Side-chain swaps in a nanobody against a clostridial PTS EIIB protein

The target is a PTS EIIB type-2 domain-containing protein from Clostridia, or possibly one domain of it: MKRIMAVCGSGLGSSFMVEMNITEVLRELGVEDQYEASHTSLADVTASDADIFVTGLDLADSASHLPELIVLDSLLDRDELKRKISEKLGL

The starting binder is a nanobody (VHH): QLQLVESGGGLVQAGGSLRLSCTASGSYYVAGWFRQGPGKEREFVAYIIVSDGSTYYADSVKGRFTISRDNAKNTLYLQMNSLKSEDTAVYYCAASQRRGRPYRAVWGKGTRVTVSS

Predicted structure:
């Protein structure tokens, strides 16, 4: 089971929303039995917490130490999220 | 494990109002509503942060929907006003407990809202 983690600033609201959107994208791609989503804050995250990380553009520099980082231009753009996850997963 | 149960769905005329409820079996740090319309993907509606009460809404519902919670009853609400046929969907409650690592959100089973014209 590979892990995808949404990372946000201090409030956790945006990472919660992004996690739920990732969960739906994984279901749409038919890989929800191979990948699982989670979330945390930038202050709490470590590189070992997941295999793939997802964050917004405003945090990209602060999260650049994380491996396999997906940066979203818009947290609400479902098509962007699906495209970038598909590319990262080689689908 | 955290359990979420939605209620309050039903049939309502366009222009009308409906309030959805979501009762949780335990505490959470963030909760929200998502919806899935006929033939559509599940989409974000709103979330609320427990610690400070701050809220965030999808553009399609701003000004018409209000997310709130009753801390004493551990119940999340979605007040839906000025309903449109486009609001017809199964509405899902979602929440996350900030305990352990990683943090994981859970879904409720959904409540159906039908807006008739």
């Amino acid at each position: 089971m590979k892990r995808i983690m949404a990372v946000c600033g201090s409030g956790l609201g945006s990472s919660f929303m992004v996690e739920m959107n990732i969960t739906e994208v994984l279901r749409e791609l038919g890989v929800e039995d191979q990948y699982e989503a989670s979330h945390t804050s930038l202050a709490d995250v470590t590189a070992s917490d997941a295999d793939i990380f997802v964050t917004g553009l405003d945090l990209a520099d602060s999260a650049s130490h994380l491996p396999e980082l997906i940066v979203l231009d818009s947290l609400l753009d479902r098509d962007e999220l699906k495209r970038k996850i598909s590319e990262k997963l080689g689908l | 494990q955290l359990q979420l149960v939605e209620s309050g769905g039903g049939l309502v005329q366009a222009g009308g109002s409906l309030r959805l409820s979501c009762t949780a079996s335990g505490s959470y740090y963030v909760a929200g509503w998502f919806r899935q319309g006929p033939g559509k993907e599940r989409e974000f509606v709103a979330y609320i942060i427990v610690s400070d009460g701050s809220t965030y809404y999808a553009d399609s519902v701003k000004g018409r929907f209000t997310i709130s919670r009753d801390n004493a009853k551990n119940t999340l609400y979605l007040q839906m006003n000025s309903l449109k046929s486009e609001d017809t969907a199964v509405y899902y409650c979602a929440a996350s407990q900030r305990r352990g690592r990683p943090y994981r959100a859970v879904w409720g089973k959904g409540t159906r809202v039908t807006v008739s014209s």

The site centers on a target helix that presents hydrophobic F16, M17 and M20 alongside acidic E19 and E24. Binder V30, F34, F44, Y47, A94, A105 and W107 gather around its hydrophobic face. Next to it, binder residues 101 to 104 run along the target strand from E36 to T40 and reach target D44 and D49, with binder Y103 pairing backbone to backbone with target H39.

Numbering is sequential along each chain and follows no antibody scheme. All structures here are models, and every effect on binding is a computed estimate that has not been checked by experiment.

Round 1. V30E puts a carboxylate in place of a binder valine that rests against target F16. The swap is predicted to destabilize the complex severely, so the starting design remains the baseline. The variant has no reliable modeled pose, but a likely problem is the cost of burying a charge beside an aromatic ring.

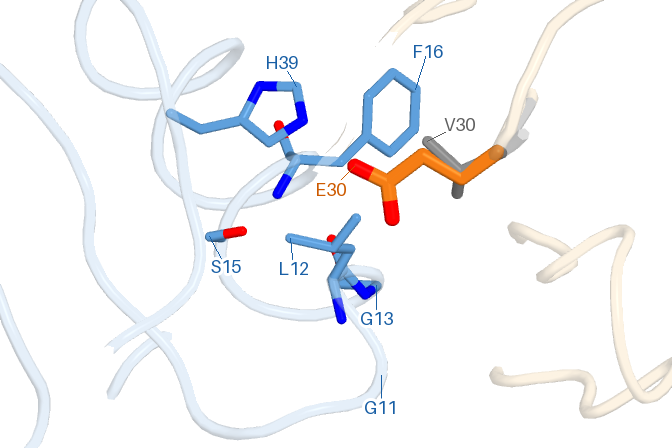
V30E overlaid on the earlier pose near target L12, F16 and H39, with the old side chain gray, the new one orange and target residues blue. Dashes in these pictures mark polar contacts in a single prediction; the text follows the consensus of the predictions, so the two can differ.

Round 2. A94F grows a binder methyl group that touches target F16 into an aromatic side chain. It underperforms in silico and is dropped. The modeling yields no trustworthy arrangement to inspect. Two phenyl rings can pack well together, but there may be too little room here.

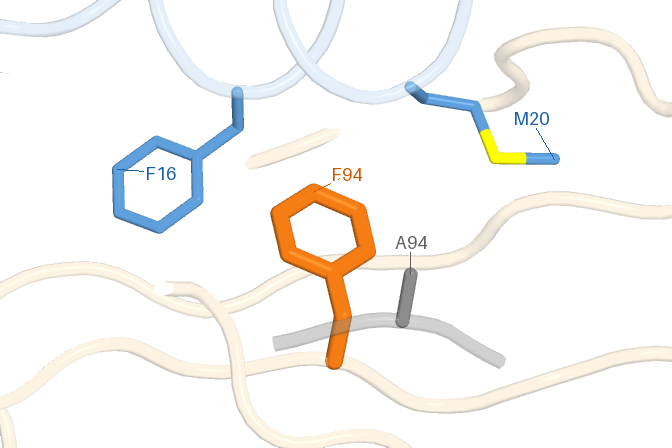
A94F beside target F16 and M20.

Round 3. G32K adds a long, positive side chain where the binder's glycine only grazes target F16. Computed binding goes down sharply, and glycine stays. The complex cannot be placed with confidence, though lysine plausibly brings both crowding and an unpaired charge to the hydrophobic face.

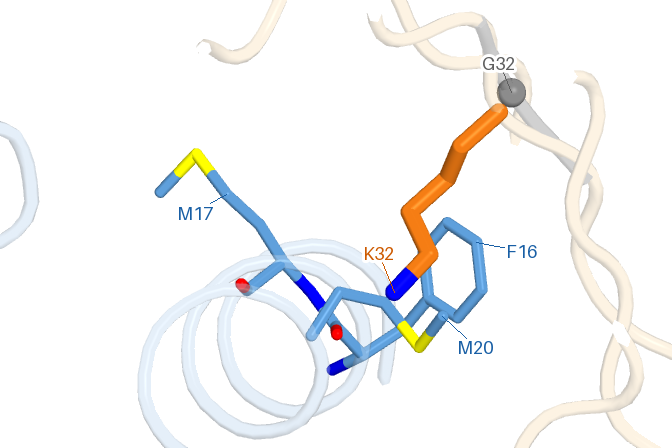
G32K overlaid on the earlier pose, with target F16, M17 and M20.

Round 4. A105S adds a hydroxyl to a binder alanine that contacts target F16 and M20 and hydrogen bonds through its backbone to target E19. This is predicted to stabilize the complex greatly and becomes the baseline. The serine side chain hydrogen bonds to E19 while staying against M20, and binder S96 now meets target F16, although a few contacts elsewhere lapse. The gain probably comes from giving the carboxylate a partner with very little added bulk.

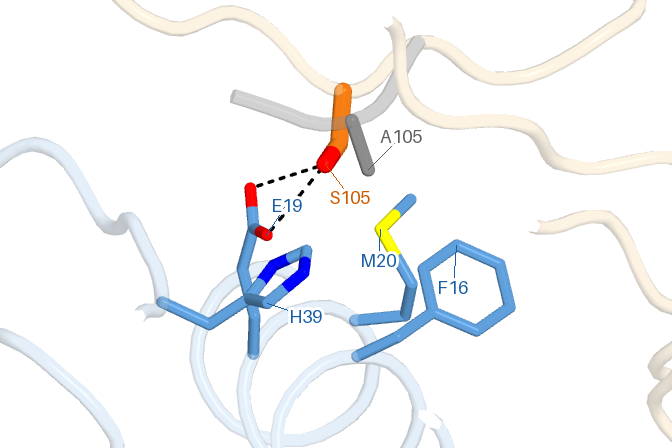
A105S among target F16, E19, M20 and H39.

Round 5. S96D makes the binder serine lying against target F16 acidic. The swap is computed to be highly unfavorable and is discarded. No dependable pose emerges. Aspartate would presumably be poorly solvated beside the ring, and it could also repel nearby target E19.

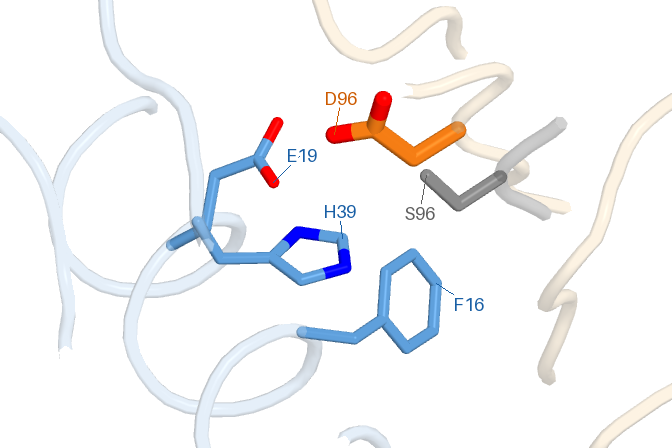
S96D with target F16, E19 and H39.

Round 6. P102I replaces a binder proline that has no consistent target contact in the current baseline. The variant outperforms in silico and is carried forward with A105S. Isoleucine lies against target M5 and D49. Binder V30 also picks up target L12 and binder S96 hydrogen bonds to target H39, while binder Y29 lets go of both partners. A larger aliphatic group seems to cover the strand surface better, and freeing the backbone from proline may help too.

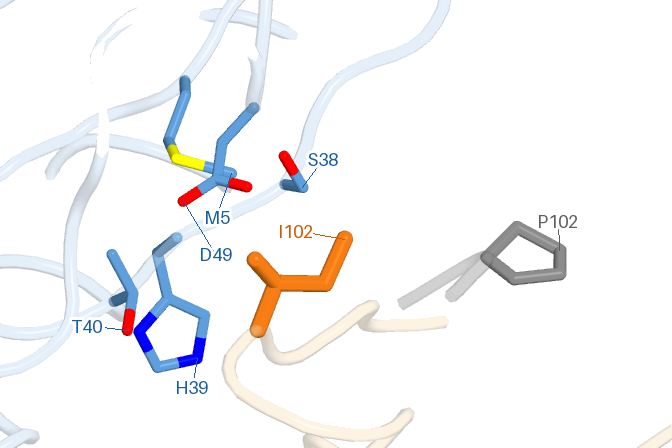
P102I near target M5, S38 and D49, with the old binder overlaid on the new pose.

Round 7. A95W installs the largest side chain at a binder position that just brushes target F16. It is predicted to be very damaging, and the baseline holds. Tryptophan finds no lasting target contact, and binder W107 loses its hydrogen bond to target T23 and its packing with target E24. Despite some new contacts elsewhere, the bulk appears to displace neighbors without adding interface of its own.

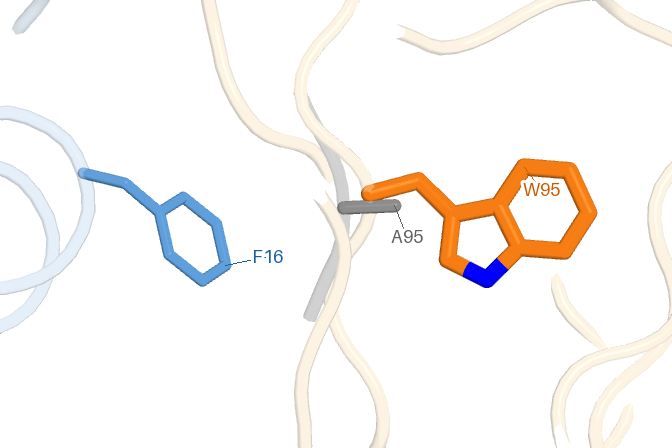
A95W next to target F16.

Round 8. S96Y puts a phenol in place of the binder serine, which now touches target F16 and H39 and hydrogen bonds to the histidine. Computed binding falls steeply, so serine is retained. There is no credible pose to read contacts from, but tyrosine is probably too large and would hold its hydroxyl much farther out.

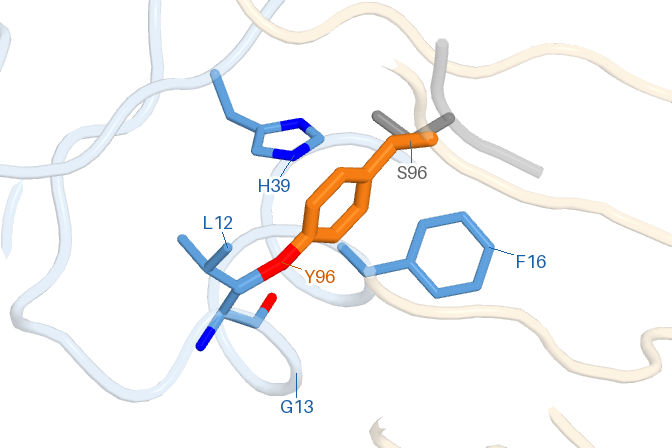
S96Y with target L12, G13, F16 and H39.

Round 9. S96T adds one methyl group to that same serine beside target F16 and H39. The swap is computed to be unfavorable and is not kept. Threonine still touches H39 but loses both the hydrogen bond and the F16 contact. Together with aspartate and tyrosine, this suggests a tight spot suited to a small, neutral, freely oriented hydroxyl.

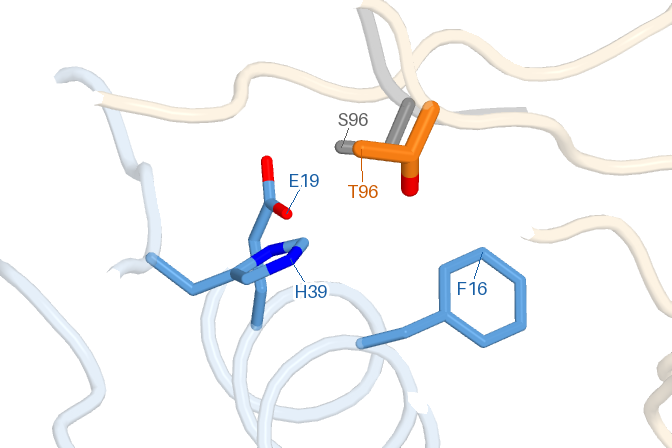
S96T alongside target F16, E19 and H39.

Round 10. V30I lengthens the binder valine that sits against target L12 and F16. It is predicted to be tolerated, with essentially no change, and the baseline keeps valine. Isoleucine holds both contacts, while binder Y47 and Y56 reach target M17. Given the glutamate result, hydrophobic character seems to matter more here than one extra carbon.

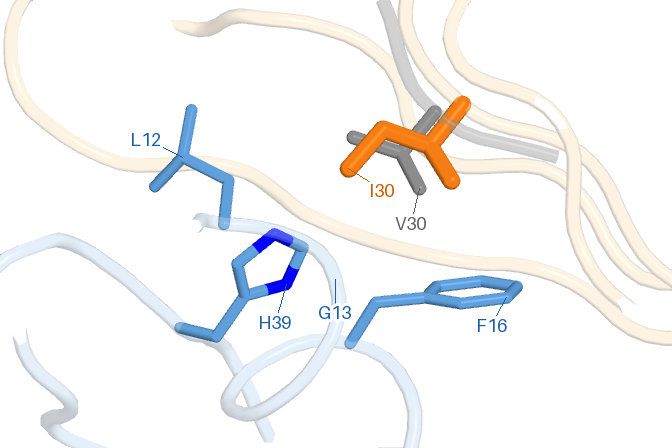
V30I near target L12, G13, F16 and H39.

Round 11. R104Y exchanges the binder arginine that forms a salt bridge with target E36 for a neutral aromatic. The variant underperforms badly in silico and is set aside. Its placement on the target is uncertain. Losing the charge pair is the simplest explanation, though a rigid ring may also fit poorly.

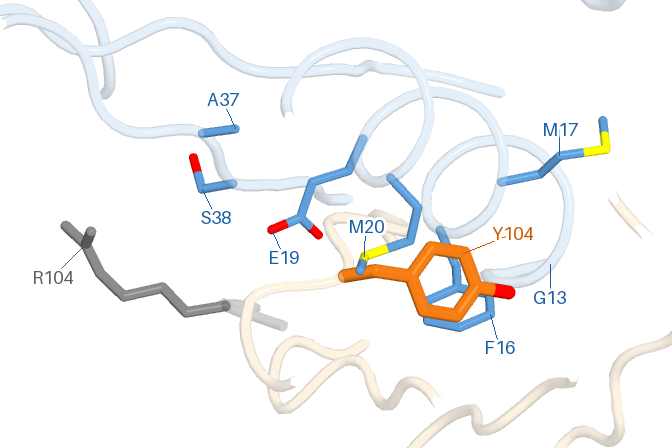
R104Y overlaid on the earlier pose, with target residues including E19, M20, A37 and S38.

Round 12. Y47L trades the binder tyrosine covering target G13 and F16 for a smaller aliphatic residue. This is predicted to destabilize the complex strongly, so tyrosine stays. Leucine touches both residues and target M17 as well, while binder A94 loses target M20 and binder W107 loses its bond to target T23. Leucine's own contacts do not explain the drop; perhaps a flat ring seats the helix better.

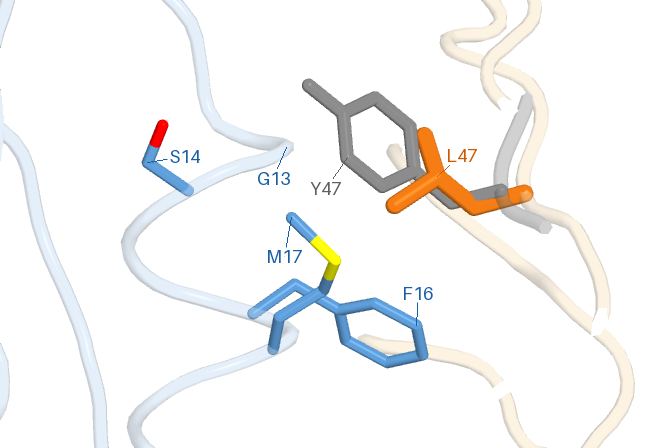
Y47L facing target G13, S14, F16 and M17.

Round 13. R101H shortens a binder arginine that forms a salt bridge with target D49, hydrogen bonds to the backbone of target D44 and uses its own backbone to bond to target T40. Computed binding goes up, and the swap joins A105S and P102I in the baseline. Histidine keeps the T40 bond, nestles against D44 and D49, and hydrogen bonds to D49. A compact polar ring may be worth more here than a flexible charge pair.

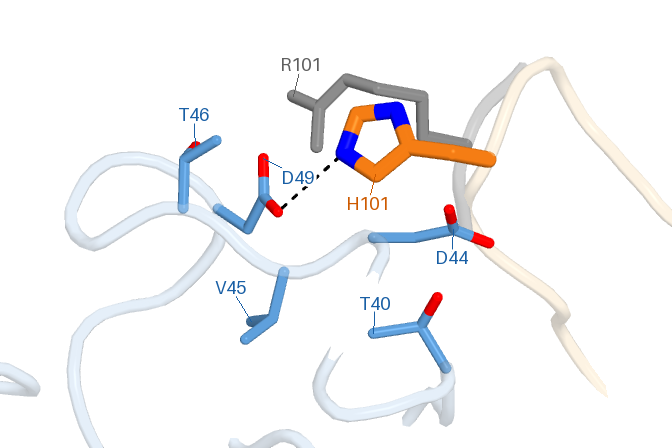
R101H with target T40, D44 and D49.

Round 14. S105T adds a methyl branch to the binder serine that touches target F16 and M20 and bonds to target E19 through both backbone and side chain. It is computed to be strongly unfavorable, leaving the baseline unchanged. Threonine keeps all of those contacts, but binder W107 loses target T23 and E24. The branch may nudge this stretch of the binder out of position.

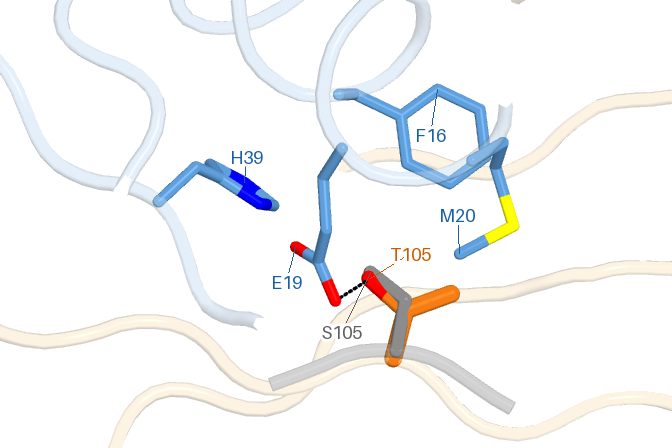
S105T beside target F16, E19, M20 and H39.

Round 15. Y47L comes up again, now with H101 in the binder and the tyrosine still over target G13 and F16. It underperforms in silico and is left out. This time leucine contacts only target M17, and binder W107 again loses target T23. The two backgrounds together suggest that leucine cannot reproduce the fit of the ring.

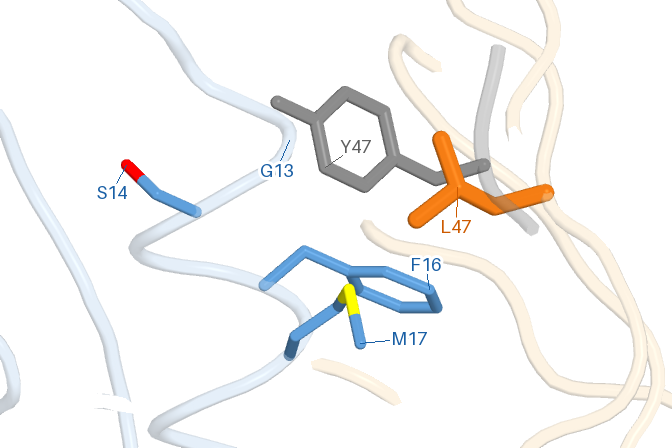
Y47L in the H101 background, near target G13, S14, F16 and M17.

Round 16. I49V trims one carbon from a binder isoleucine in marginal contact with target L12 and G13. Computed binding is about level, and the baseline keeps isoleucine. Valine merely skims G13, so the missing carbon probably contributes little at this edge of the interface.

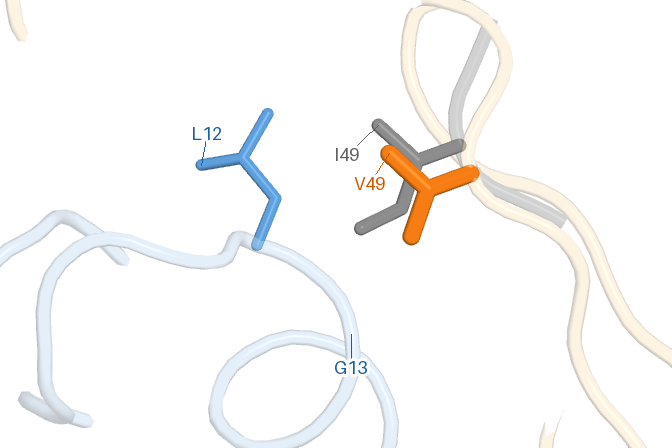
I49V near target L12 and G13.

Round 17. A95P puts proline at the binder alanine that lightly touches target F16. The swap is predicted to be damaging and is not adopted. Proline makes no persistent target contact, and binder A94 and S105 both come away from F16. As with tryptophan, the harm looks indirect, here perhaps through a constrained backbone that lacks its amide hydrogen.

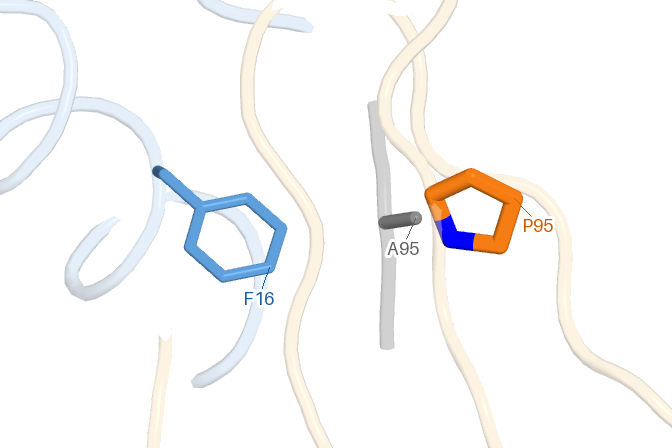
A95P beside target F16.

Round 18. A94Q introduces a longer, polar side chain where the binder alanine now meets target F16 and M20. Computed binding goes far down, and alanine is kept. Glutamine retains only F16, and binder S105 loses its packing against both target residues. Since phenylalanine also underperforms, limited space is the likely common cause, with a buried amide perhaps adding to the cost.

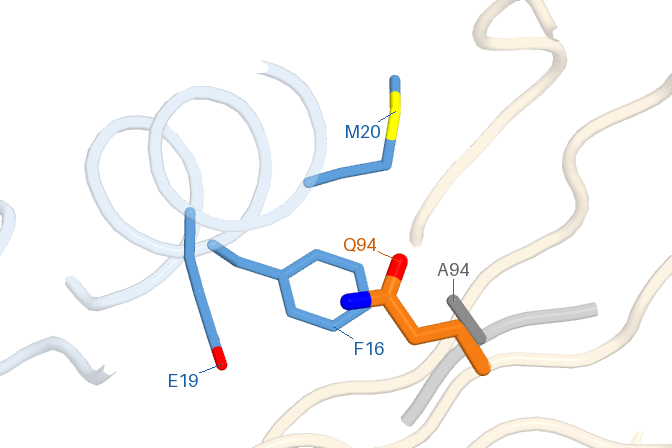
A94Q with target F16, E19 and M20.

Round 19. S105L places a hydrophobic side chain at the binder serine that contacts target F16 and M20 and hydrogen bonds to target E19. It is predicted to destabilize the complex greatly, so serine remains. Leucine touches all three and keeps the backbone bond, but the side-chain bond is gone, as is the one from binder W107 to target T23. Across alanine, serine, threonine and leucine, the position appears to reward a hydroxyl combined with minimal size.

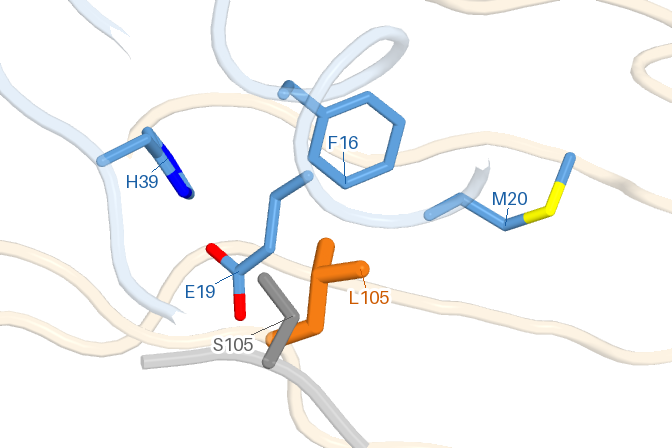
S105L among target F16, E19, M20 and H39.

The best design in the series carries R101H, P102I and A105S, and it far outperforms the start in silico, with a confidently modeled interface: QLQLVESGGGLVQAGGSLRLSCTASGSYYVAGWFRQGPGKEREFVAYIIVSDGSTYYADSVKGRFTISRDNAKNTLYLQMNSLKSEDTAVYYCAASQRRGHIYRSVWGKGTRVTVSS

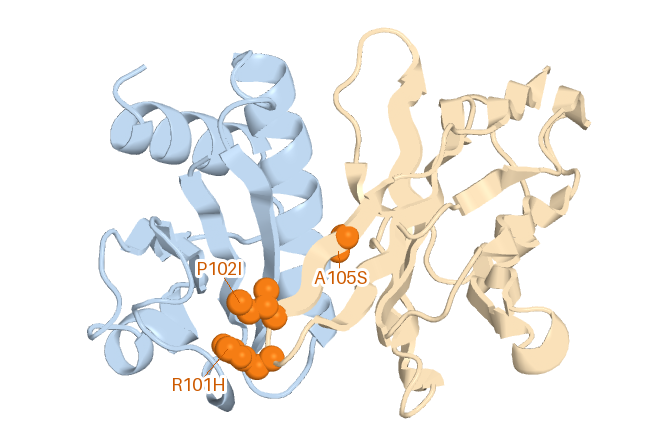
The whole final complex, with the target pale blue, the binder pale orange and the side chains that differ from the start as orange spheres.

For this target, the predictions favor a close, uncharged fit around F16, M17 and M20 of its helix. Binder F34, F44, Y47 and W107 supply the aromatic surface, although only Y47 is varied here, and it is preferred over leucine. Binder position 30 accepts valine or isoleucine, as does peripheral position 49. Among these larger groups, the models favor small binder residues: G32, A94, A95 and two serines, S96 bonding to target H39 and S105 to target E19. Even threonine is unfavorable at either serine.

Along the target strand and toward the rim, the favored binder has histidine at 101 for target D44 and D49, isoleucine at 102 for target M5 and arginine at 104 for target E36. It also retains the backbone pairing of binder Y103 with target H39 and the salt bridge from binder R42 to target E24.

The predictions argue against charge next to target F16, extra bulk at the small binder positions and proline at binder position 95. They also favor leaving binder W107 seated against target T23 and E24, since several unfavorable swaps disturb it even while keeping their own contacts.